# Redesigning a nanobody against a LytTR family protein

The target is a LytTR family DNA-binding domain-containing protein from Lactobacillaceae.

Target sequence (possibly a single domain): MYVEEIIKVEVEKTELSFYTTNSVIKTNGRLYQILEKLNNDFVQVSKHGIINLNYLESLEAGFTGNMIAKLDFKQKTDVSRRYLPELEKKLGL

Starting nanobody, numbered sequentially along the chain: QVQLQESGGGLVQAGGSLRLSCAASGGSGRILRMAWFRQAPGKAREFAAGISSFSGSADYEDSVKGRFTISRDNAKNTMYLQMNSLKPEDTAVYYCAARVLIRDPDTGRYRREEYWGKGTQVTVSS

Backbone model:
């Protein structure tokens, strides 16, 4: 698995899911440990998710007033209010 | 809105080198990634090399790996493609491309748009 192929990483309980251009790879671990190993293409967008900014397709308001990051390969993830400022900073917004 | 201007193309003998440049100017929004594509006569436009605006990580099509090097000068907002050990098969129009995140002022939504330069001809003679 090459880092440039990772679109997003999500965690549910103790299970990490690496969504790549080819497959989904699952392993046990903690999200913060993965974030420490990733490069500046990646940013945490929620308690449960990290996205690769190279795959960001749109950033839109959702039905409940949350933000939704839509990514290539039909992937998406919620952007929580707590993490939105860091995303905006990295995007220069 | 973003304008891309390529330069550096030309005629070169096989085994030679060229350096292409792509200057990005104008527009609002965040360039997420820049890339070079090429289109040989009678063929579809194909990816050659790309570079991330955030990490500077580069990726290459297999046929150019080891011979081409993509780089970016953030201060000049310019991307380069150093092409070494050129072959007649590298003959093509080379296009600069950028993926840019644009904010819609009416809705506050951000959408990625793709921008292309006009292309620069590279011709490699045997």
């Amino acid at each position: 698995m090459y880092v440039e192929e990772i679109i997003k990483v999500e965690v549910e309980k103790t299970e990490l899911s690496f969504y790549t251009t080819n497959s989904v790879i699952k392993t046990n671990g903690r999200l913060y440990q993965i974030l420490e190993k990733l490069n500046n293409d990646f940013v945490q967008v929620s308690k449960h998710g990290i996205i690769n900014l190279n795959y960001l397709e749109s950033l839109e308001a959702g039905f409940t007033g949350n933000m939704i990051a839509k990514l290539d390969f039909k992937q998406k993830t919620d952007v929580s209010r707590r993490y939105l400022p860091e995303l905006e900073k990295k995007l220069g917004l | 809105q973003v304008q891309l201007q390529e330069s550096g193309g030309g005629l070169v003998q096989a085994g030679g080198s060229l350096r292409l440049s792509c200057a990005a100017s104008g527009g609002s929004g965040r360039i997420l990634r820049m890339a070079w594509f090429r289109q040989a006569p009678g063929k579809a436009r194909e990816f050659a090399a790309g570079i991330s605006s955030f990490s500077g990580s580069a990726d290459y099509e297999d046929s150019v790996k080891g011979r081409f090097t993509i780089s970016r000068d953030n201060a000049k907002n310019t991307m380069y493609l150093q092409m070494n050990s050129l072959k007649p098969e590298d003959t093509a129009v080379y296009y600069c491309a950028a993926r840019v995140l644009i904010r819609d002022p009416d809705t506050g939504r951000y959408r990625r748009e793709e921008y292309w330069g006009k292309g620069t001809q590279v011709t490699v003679s045997s």

All structures and binding effects here are predictions from modelled interfaces, not measurements.

1. The nanobody receives tyrosine in place of both Arg30 and Phe54, valine in place of Leu101 and glutamate in place of Arg109. Computed binding goes down, so the starting design remains the baseline, the best design so far. Phe54 rests on target Leu53 and Leu91, whereas Tyr54 lies against target Asn40 and Lys90. The shorter Val101 loses target Leu91 and only grazes target Leu56. Thinner hydrophobic packing may outweigh new hydrogen bonds to target Ala61 and Glu88.

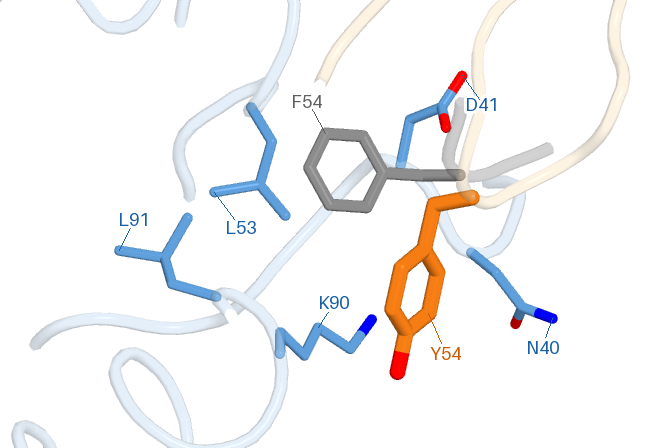
Tyrosine in place of Phe54 near target Leu53, Lys90 and Leu91, with the old side chain gray, the new one orange and target residues blue. Each close-up shows one of several predicted models, with close polar atoms joined by dashes; some don't hold up in repeat predictions, and the text doesn't count them.

2. This round puts methionine in place of Leu32, asparagine in place of Ser55, glutamate in place of Ser57 and histidine in place of Tyr110. Computed binding goes down sharply. No reliable pose emerges, so the new contacts are unknown. In the baseline, Ser55 hydrogen-bonds to target Asp41 and Tyr110 covers target Leu59 and Leu93. Either interaction may suffer, and the nanobody's Glu57 could repel target Asp41.

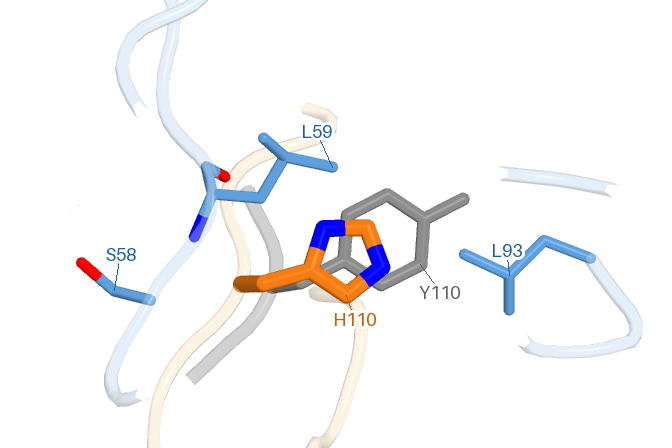
Histidine in place of Tyr110, overlaid on the baseline pose beside target Leu59 and Leu93.

3. With aspartate in place of Arg30, tyrosine in place of both Arg33 and Phe54, and lysine in place of Arg112, computed binding goes far down. The variant cannot be placed with confidence. The baseline's Arg112 forms a salt bridge with target Asp72 and a hydrogen bond to the backbone of target Leu56. Lysine keeps the charge but may not reach both partners, though its share of the loss is unknown.

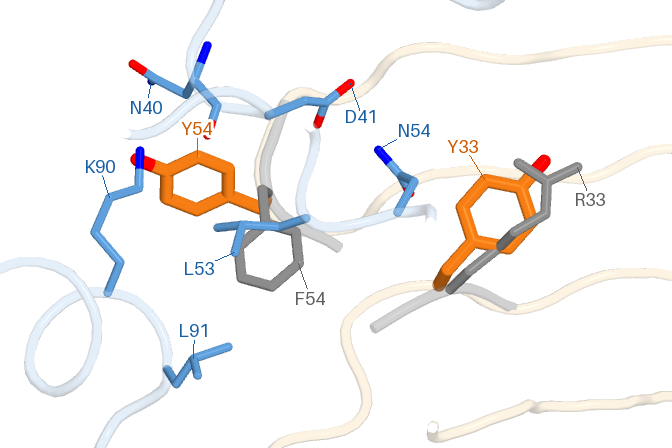
Tyrosine in place of Arg33 and Phe54, overlaid on the baseline pose near target Leu53, Asn54 and Leu91.

4. Next come arginine in place of Phe54, tyrosine in place of Ser57, valine in place of Leu101 and asparagine in place of Arg111. Computed binding goes down. Arg54 hydrogen-bonds to the backbone of target Asn40 and Lys90, but gives up the leucine contacts and brings positive charge near that lysine. Val101 loses target Leu56, and the nanobody's Arg99 loses its salt bridge to target Asp72. Gains such as a hydrogen bond from Tyr57 to target Glu4 apparently cannot compensate.

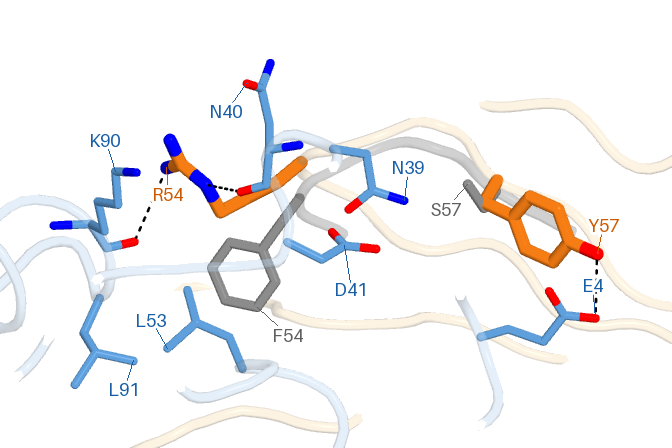
Arginine in place of Phe54 and tyrosine in place of Ser57, with target Glu4, Asn40 and Lys90.

5. Tyrosine in place of Phe54, on its own, sends computed binding down. The ring still touches target Leu53 but trades target Leu91 for Asn40 and Lys90, hydrogen-bonding to the latter's backbone. The nanobody's Ser52 also loses its hydrogen bond to target Asn54. One added hydroxyl seems to draw the ring off a hydrophobic patch that is worth more than the new polar contact.

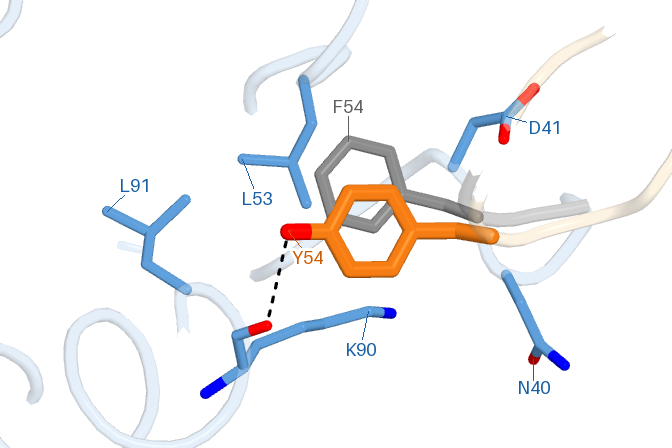
Tyrosine in place of Phe54 among target Asn40, Leu53, Lys90 and Leu91.

6. In CDR3, isoleucine goes in place of Arg109. Computed binding goes up, and this variant becomes the baseline. Both side chains lie against target Glu60, so the contacts do not explain the gain. Arginine makes no salt bridge there in the starting design, and a less flexible side chain may offer similar packing at a smaller cost in lost motion.

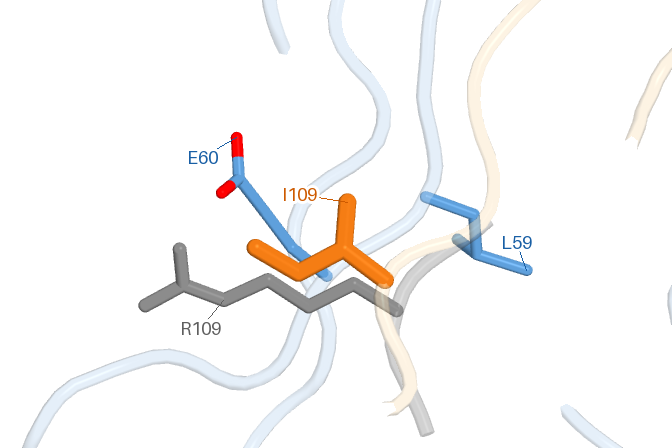
Isoleucine in place of Arg109 beside target Leu59 and Glu60.

7. The replacements are threonine in place of Arg33, asparagine in place of both Phe54 and Ser57, and phenylalanine in place of Tyr110. Together they take computed binding down. Phe110 preserves the backbone pairing with target Leu59 and the packing against target Leu59 and Leu93. The likelier cost is the nanobody's Asn54, which exchanges both leucine contacts for a hydrogen bond to the backbone of target Lys90. Its Arg112 also stops bonding to target Leu56.

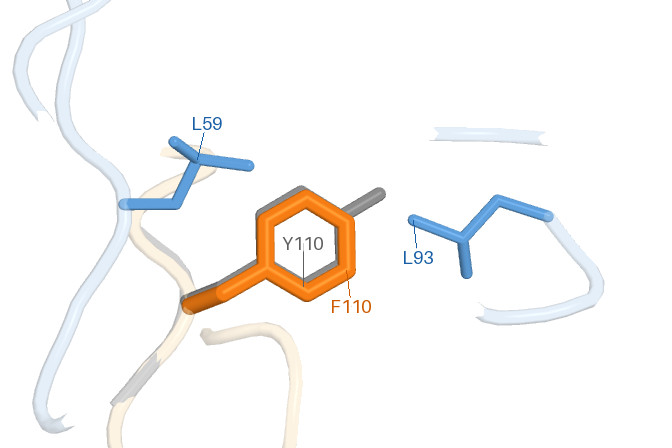
Phenylalanine in place of Tyr110 with target Leu59 and Leu93.

8. With isoleucine in place of Arg112 in CDR3, computed binding goes down steeply. Ile112 keeps the backbone pairing with target Glu57 and rests against target Leu56 and Glu57. Its hydrocarbon side chain, however, can make neither the salt bridge to target Asp72 nor the hydrogen bond to the backbone of target Leu56. The nanobody's Arg99 picks up the latter bond, but that appears a poor substitute for arginine's paired interactions at 112.

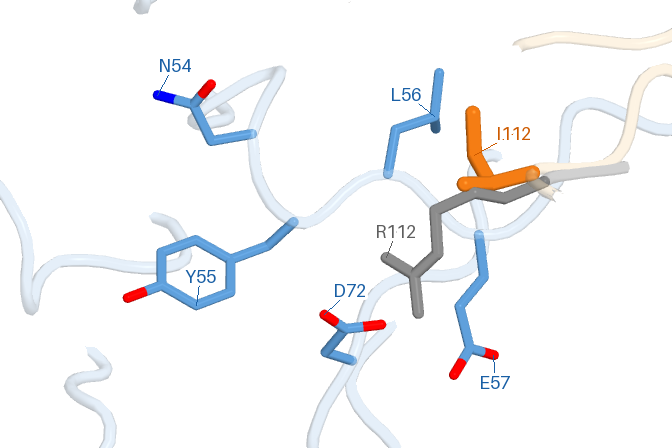
Isoleucine in place of Arg112 near target Leu56, Glu57 and Asp72.

9. Lysine in place of Arg111 leaves computed binding about the same, and the baseline stays. Either residue only brushes target Glu57 and Ser58. Although it adjoins the nanobody's Arg112, this position has little contact to lose, and its charge is preserved.

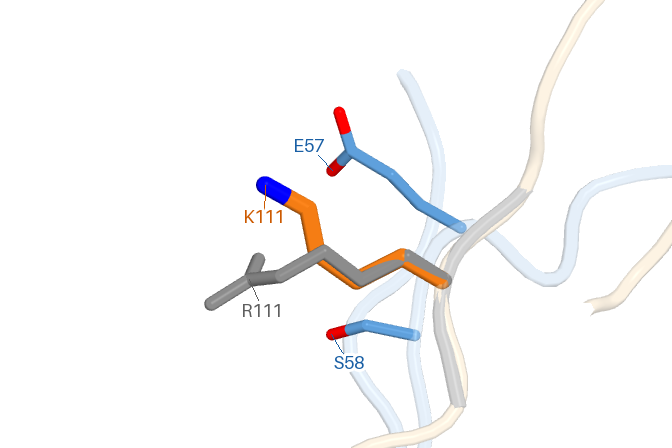
Lysine in place of Arg111 beside target Glu57 and Ser58.

10. CDR1 takes arginine in place of Met34. Computed binding hardly moves, and the replacement is not kept. Neither side chain makes lasting contact with the target, which probably explains why the added charge matters so little.

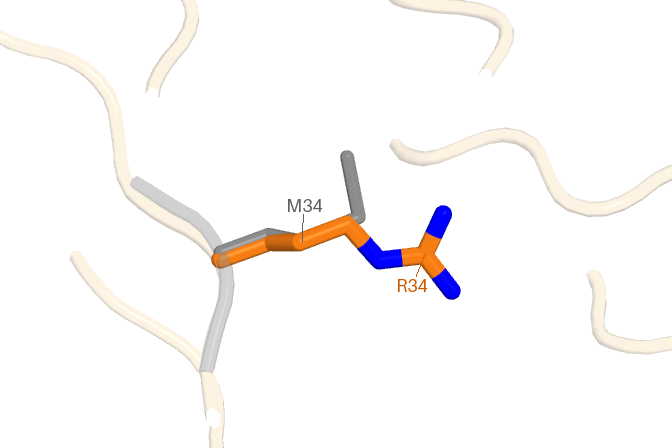
Arginine in place of Met34, with no target residue close enough to draw.

11. Phenylalanine in place of Arg112 drives computed binding far down. The modelling yields no dependable pose. An aromatic ring supplies bulk but cannot reproduce arginine's bonds to target Asp72 and Leu56. Together with round 8, this suggests that the site needs charge and hydrogen-bond donors more than hydrophobic filling.

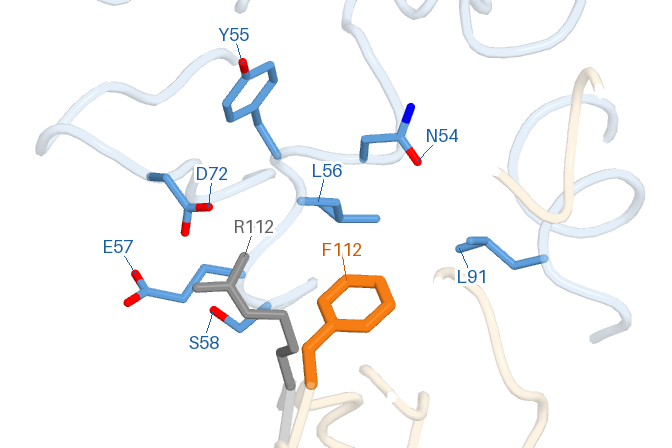
Phenylalanine in place of Arg112 with target Leu56, Glu57 and Asp72.

12. This variant carries isoleucine in place of Leu32, lysine in place of Ser52, methionine in place of Phe54 and threonine in place of Arg112. Computed binding goes down heavily, and the pose is uncertain. Losing Arg112 could be enough, judging by its single replacements. The nanobody also gives up the small hydroxyl that bonds to target Asp41 and the ring that covers target Leu53 and Leu91.

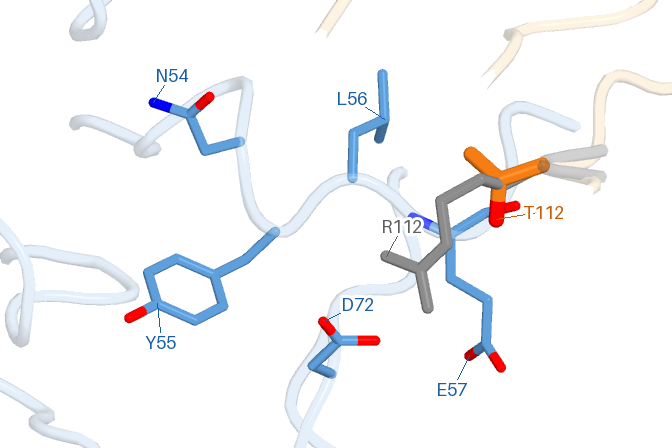
Threonine in place of Arg112, overlaid on the baseline pose near target Leu56, Glu57 and Asp72.

13. With tyrosine in place of Asp106, computed binding is essentially unchanged, and the baseline is retained. The position belongs to CDR3, but neither residue consistently reaches the target. A large aromatic group seems to add little without a surface to lie against.

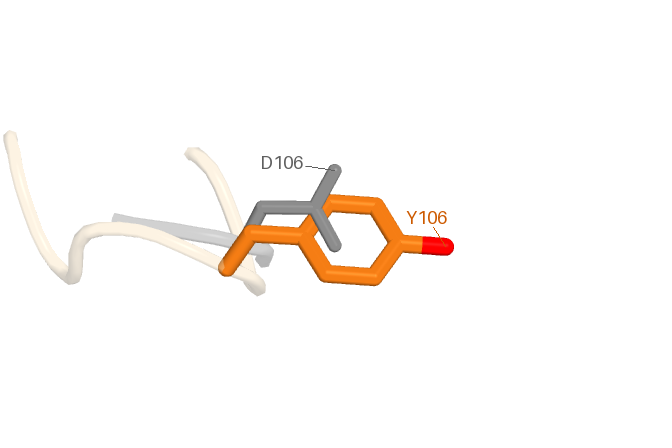
Tyrosine in place of Asp106, with no target residue within drawing range.

14. The round combines isoleucine in place of Arg30, valine in place of Ile102, asparagine in place of Asp104 and lysine in place of Arg111. Computed binding goes up, and all four join Ile109 in the baseline. In CDR1, Arg30 touches target Leu91, while Ile30 reaches both target Leu91 and Leu93, although the nanobody's Leu101 lets go of target Leu91. Positions 102 and 104 make no sustained contact, and Lys111 alone is neutral in round 9. Hydrophobic packing by Ile30 is therefore a plausible cause, but no variant isolates it.

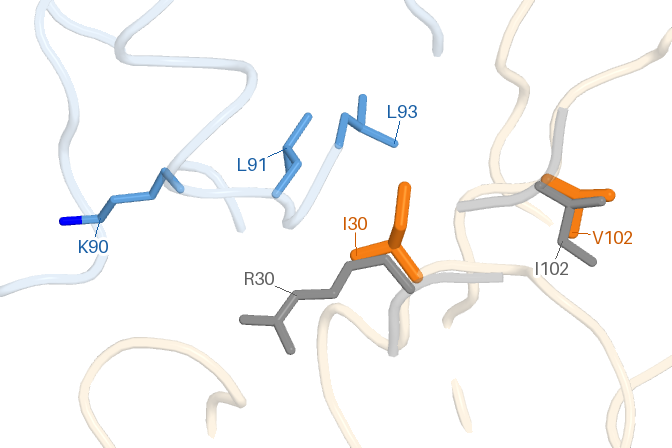
Isoleucine in place of Arg30 and valine in place of Ile102, with target Lys90, Leu91 and Leu93.

15. CDR3 receives glutamate in place of Arg99, aspartate in place of both Leu101 and Tyr110, and proline in place of Arg112. Computed binding goes down by a wide margin, with no trustworthy pose. The new acids would face leucines and an already acidic surface around target Glu57 and Asp72. Proline also removes the salt bridge and lacks an amide hydrogen, which may disrupt backbone pairing with target Glu57.

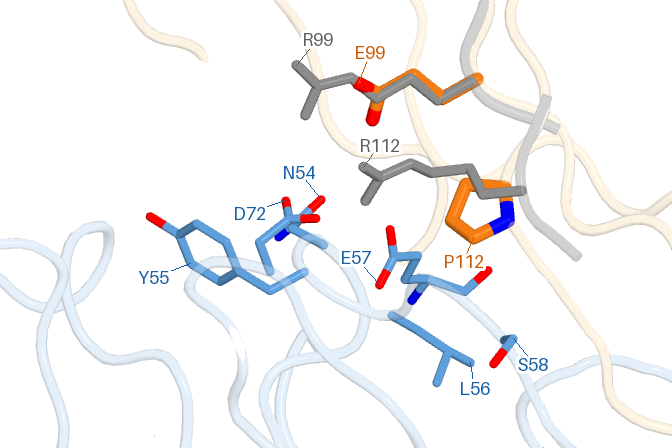
Glutamate in place of Arg99 and proline in place of Arg112, overlaid on the baseline pose near target Glu57 and Asp72.

16. Leucine in place of Arg33, tryptophan in place of Phe54, proline in place of Leu101 and aspartate in place of Lys111 bring computed binding sharply down. Without a reliable pose, the reasons are tentative. Tryptophan may fit poorly against target Leu53 and Leu91, proline may reshape CDR3, and aspartate may repel target Glu57.

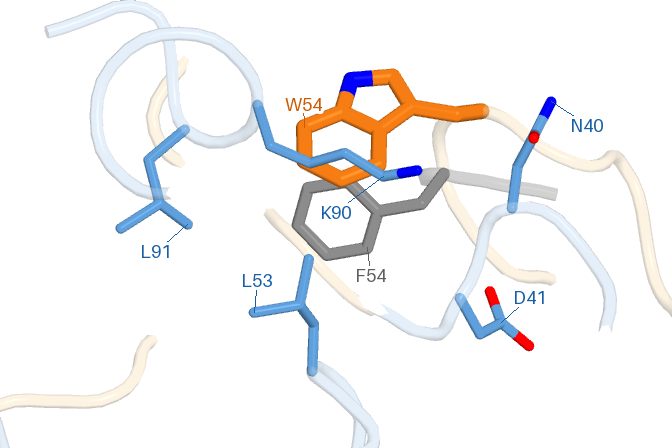
Tryptophan in place of Phe54, overlaid on the baseline pose beside target Leu53 and Leu91.

17. Phenylalanine in place of Arg103 holds computed binding roughly level and is not carried forward. Neither residue settles against the target. As at position 106, exchanging a charge for a ring in this stretch of CDR3 creates no new interface.

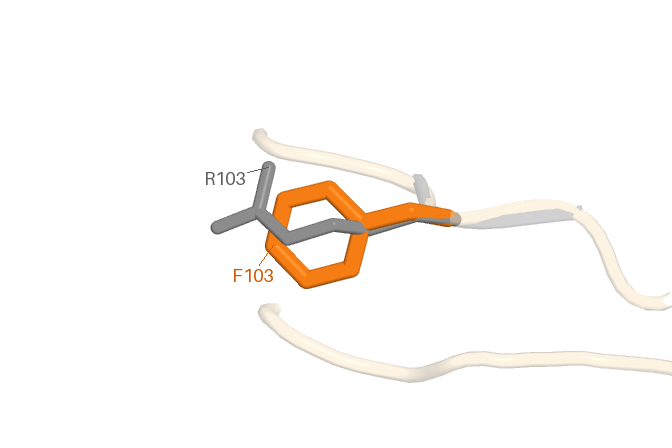
Phenylalanine in place of Arg103, with no target residue near enough to show.

18. The nanobody takes phenylalanine in place of both Leu32 and Leu101, alanine in place of Phe54 and leucine in place of Ser55. Computed binding goes far down. Ala54 no longer reaches the target's leucines, and Leu55 touches target Asn40 but loses both of serine's hydrogen bonds to target Asp41. Phe101 gains target Leu91, while Phe32 only skims the surface and Ile30 trades target Leu93 for Gly92. The two CDR2 losses probably dominate.

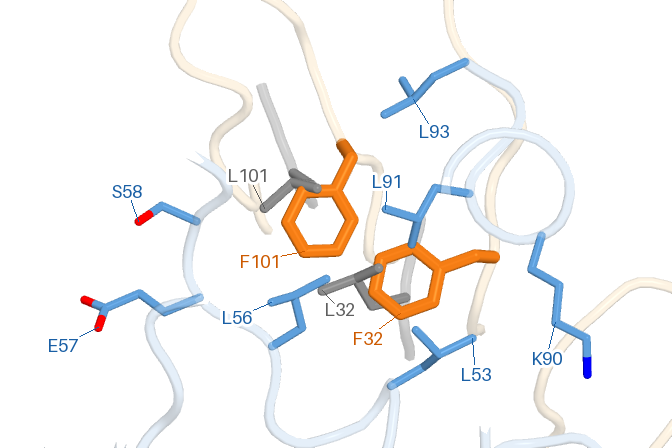
Phenylalanine in place of Leu32 and Leu101, with target Leu53, Leu56, Lys90 and Leu91.

19. With alanine in place of both Leu32 and Ser57, phenylalanine in place of Ser55 and threonine in place of Ile109, computed binding goes down steeply. No convincing pose is found. The baseline's Ser55 fits against target Asn39 and Asn40 while bonding to target Asp41. A bulky ring without a hydroxyl plausibly suits that polar loop badly, though the other replacements may contribute.

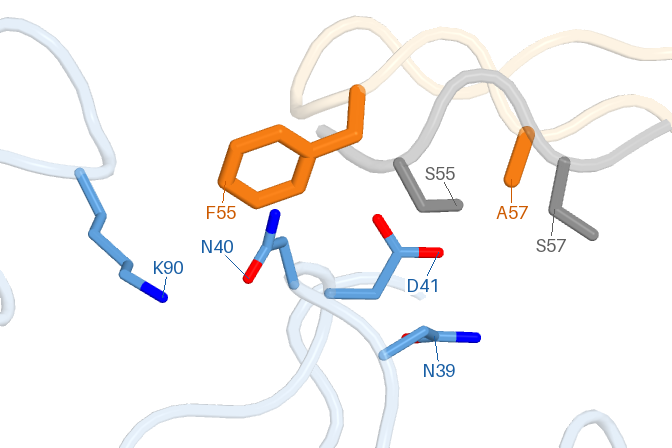
Phenylalanine in place of Ser55 and alanine in place of Ser57, overlaid on the baseline pose near target Asn39, Asn40 and Asp41.

The best design overall is the baseline from round 14, carrying Ile30, Val102, Asn104, Ile109 and Lys111. Its computed binding is above that of the start, and its interface is predicted with confidence.

Final sequence: QVQLQESGGGLVQAGGSLRLSCAASGGSGIILRMAWFRQAPGKAREFAAGISSFSGSADYEDSVKGRFTISRDNAKNTMYLQMNSLKPEDTAVYYCAARVLVRNPDTGIYKREEYWGKGTQVTVSS

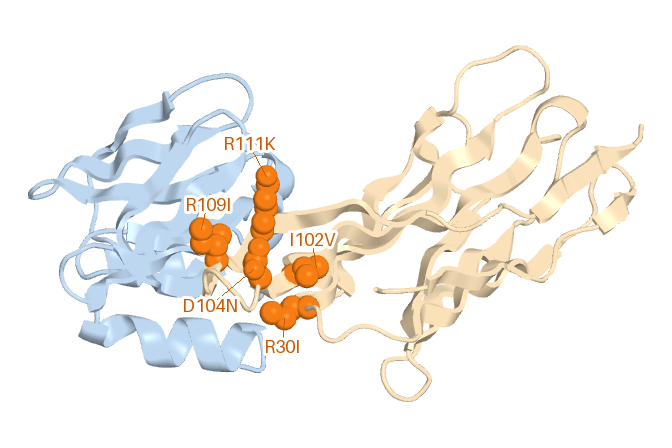
The whole final complex, with the target pale blue, the nanobody pale orange and side chains that differ from the start as orange spheres.

The predictions favor a binder whose CDR3 pairs with the target strand from Glu57 to Leu59 through the backbones of positions 110 and 112. Arginine at 112 has the clearest support: it links target Asp72 and the backbone of target Leu56, and every variant lacking it has far lower computed binding. Position 110 appears to suit an aromatic ring over target Leu59 and Leu93. At 109, beside target Glu60, isoleucine is preferred to arginine.

The predictions also favor nonpolar cover for the target's leucines. Phenylalanine at binder position 54 covers target Leu53 and Leu91, and even tyrosine does less well. Evidence from combined replacements, which is less certain, supports isoleucine at 30, leucine at 101 against target Leu56, and serines at 52 and 55 bonding to target Asp41. The modelled results argue against removing Arg112, putting polar groups at 54 or adding hydrophobic bulk at 55, while the single replacements tried at 34, 103, 106 and 111 make little difference.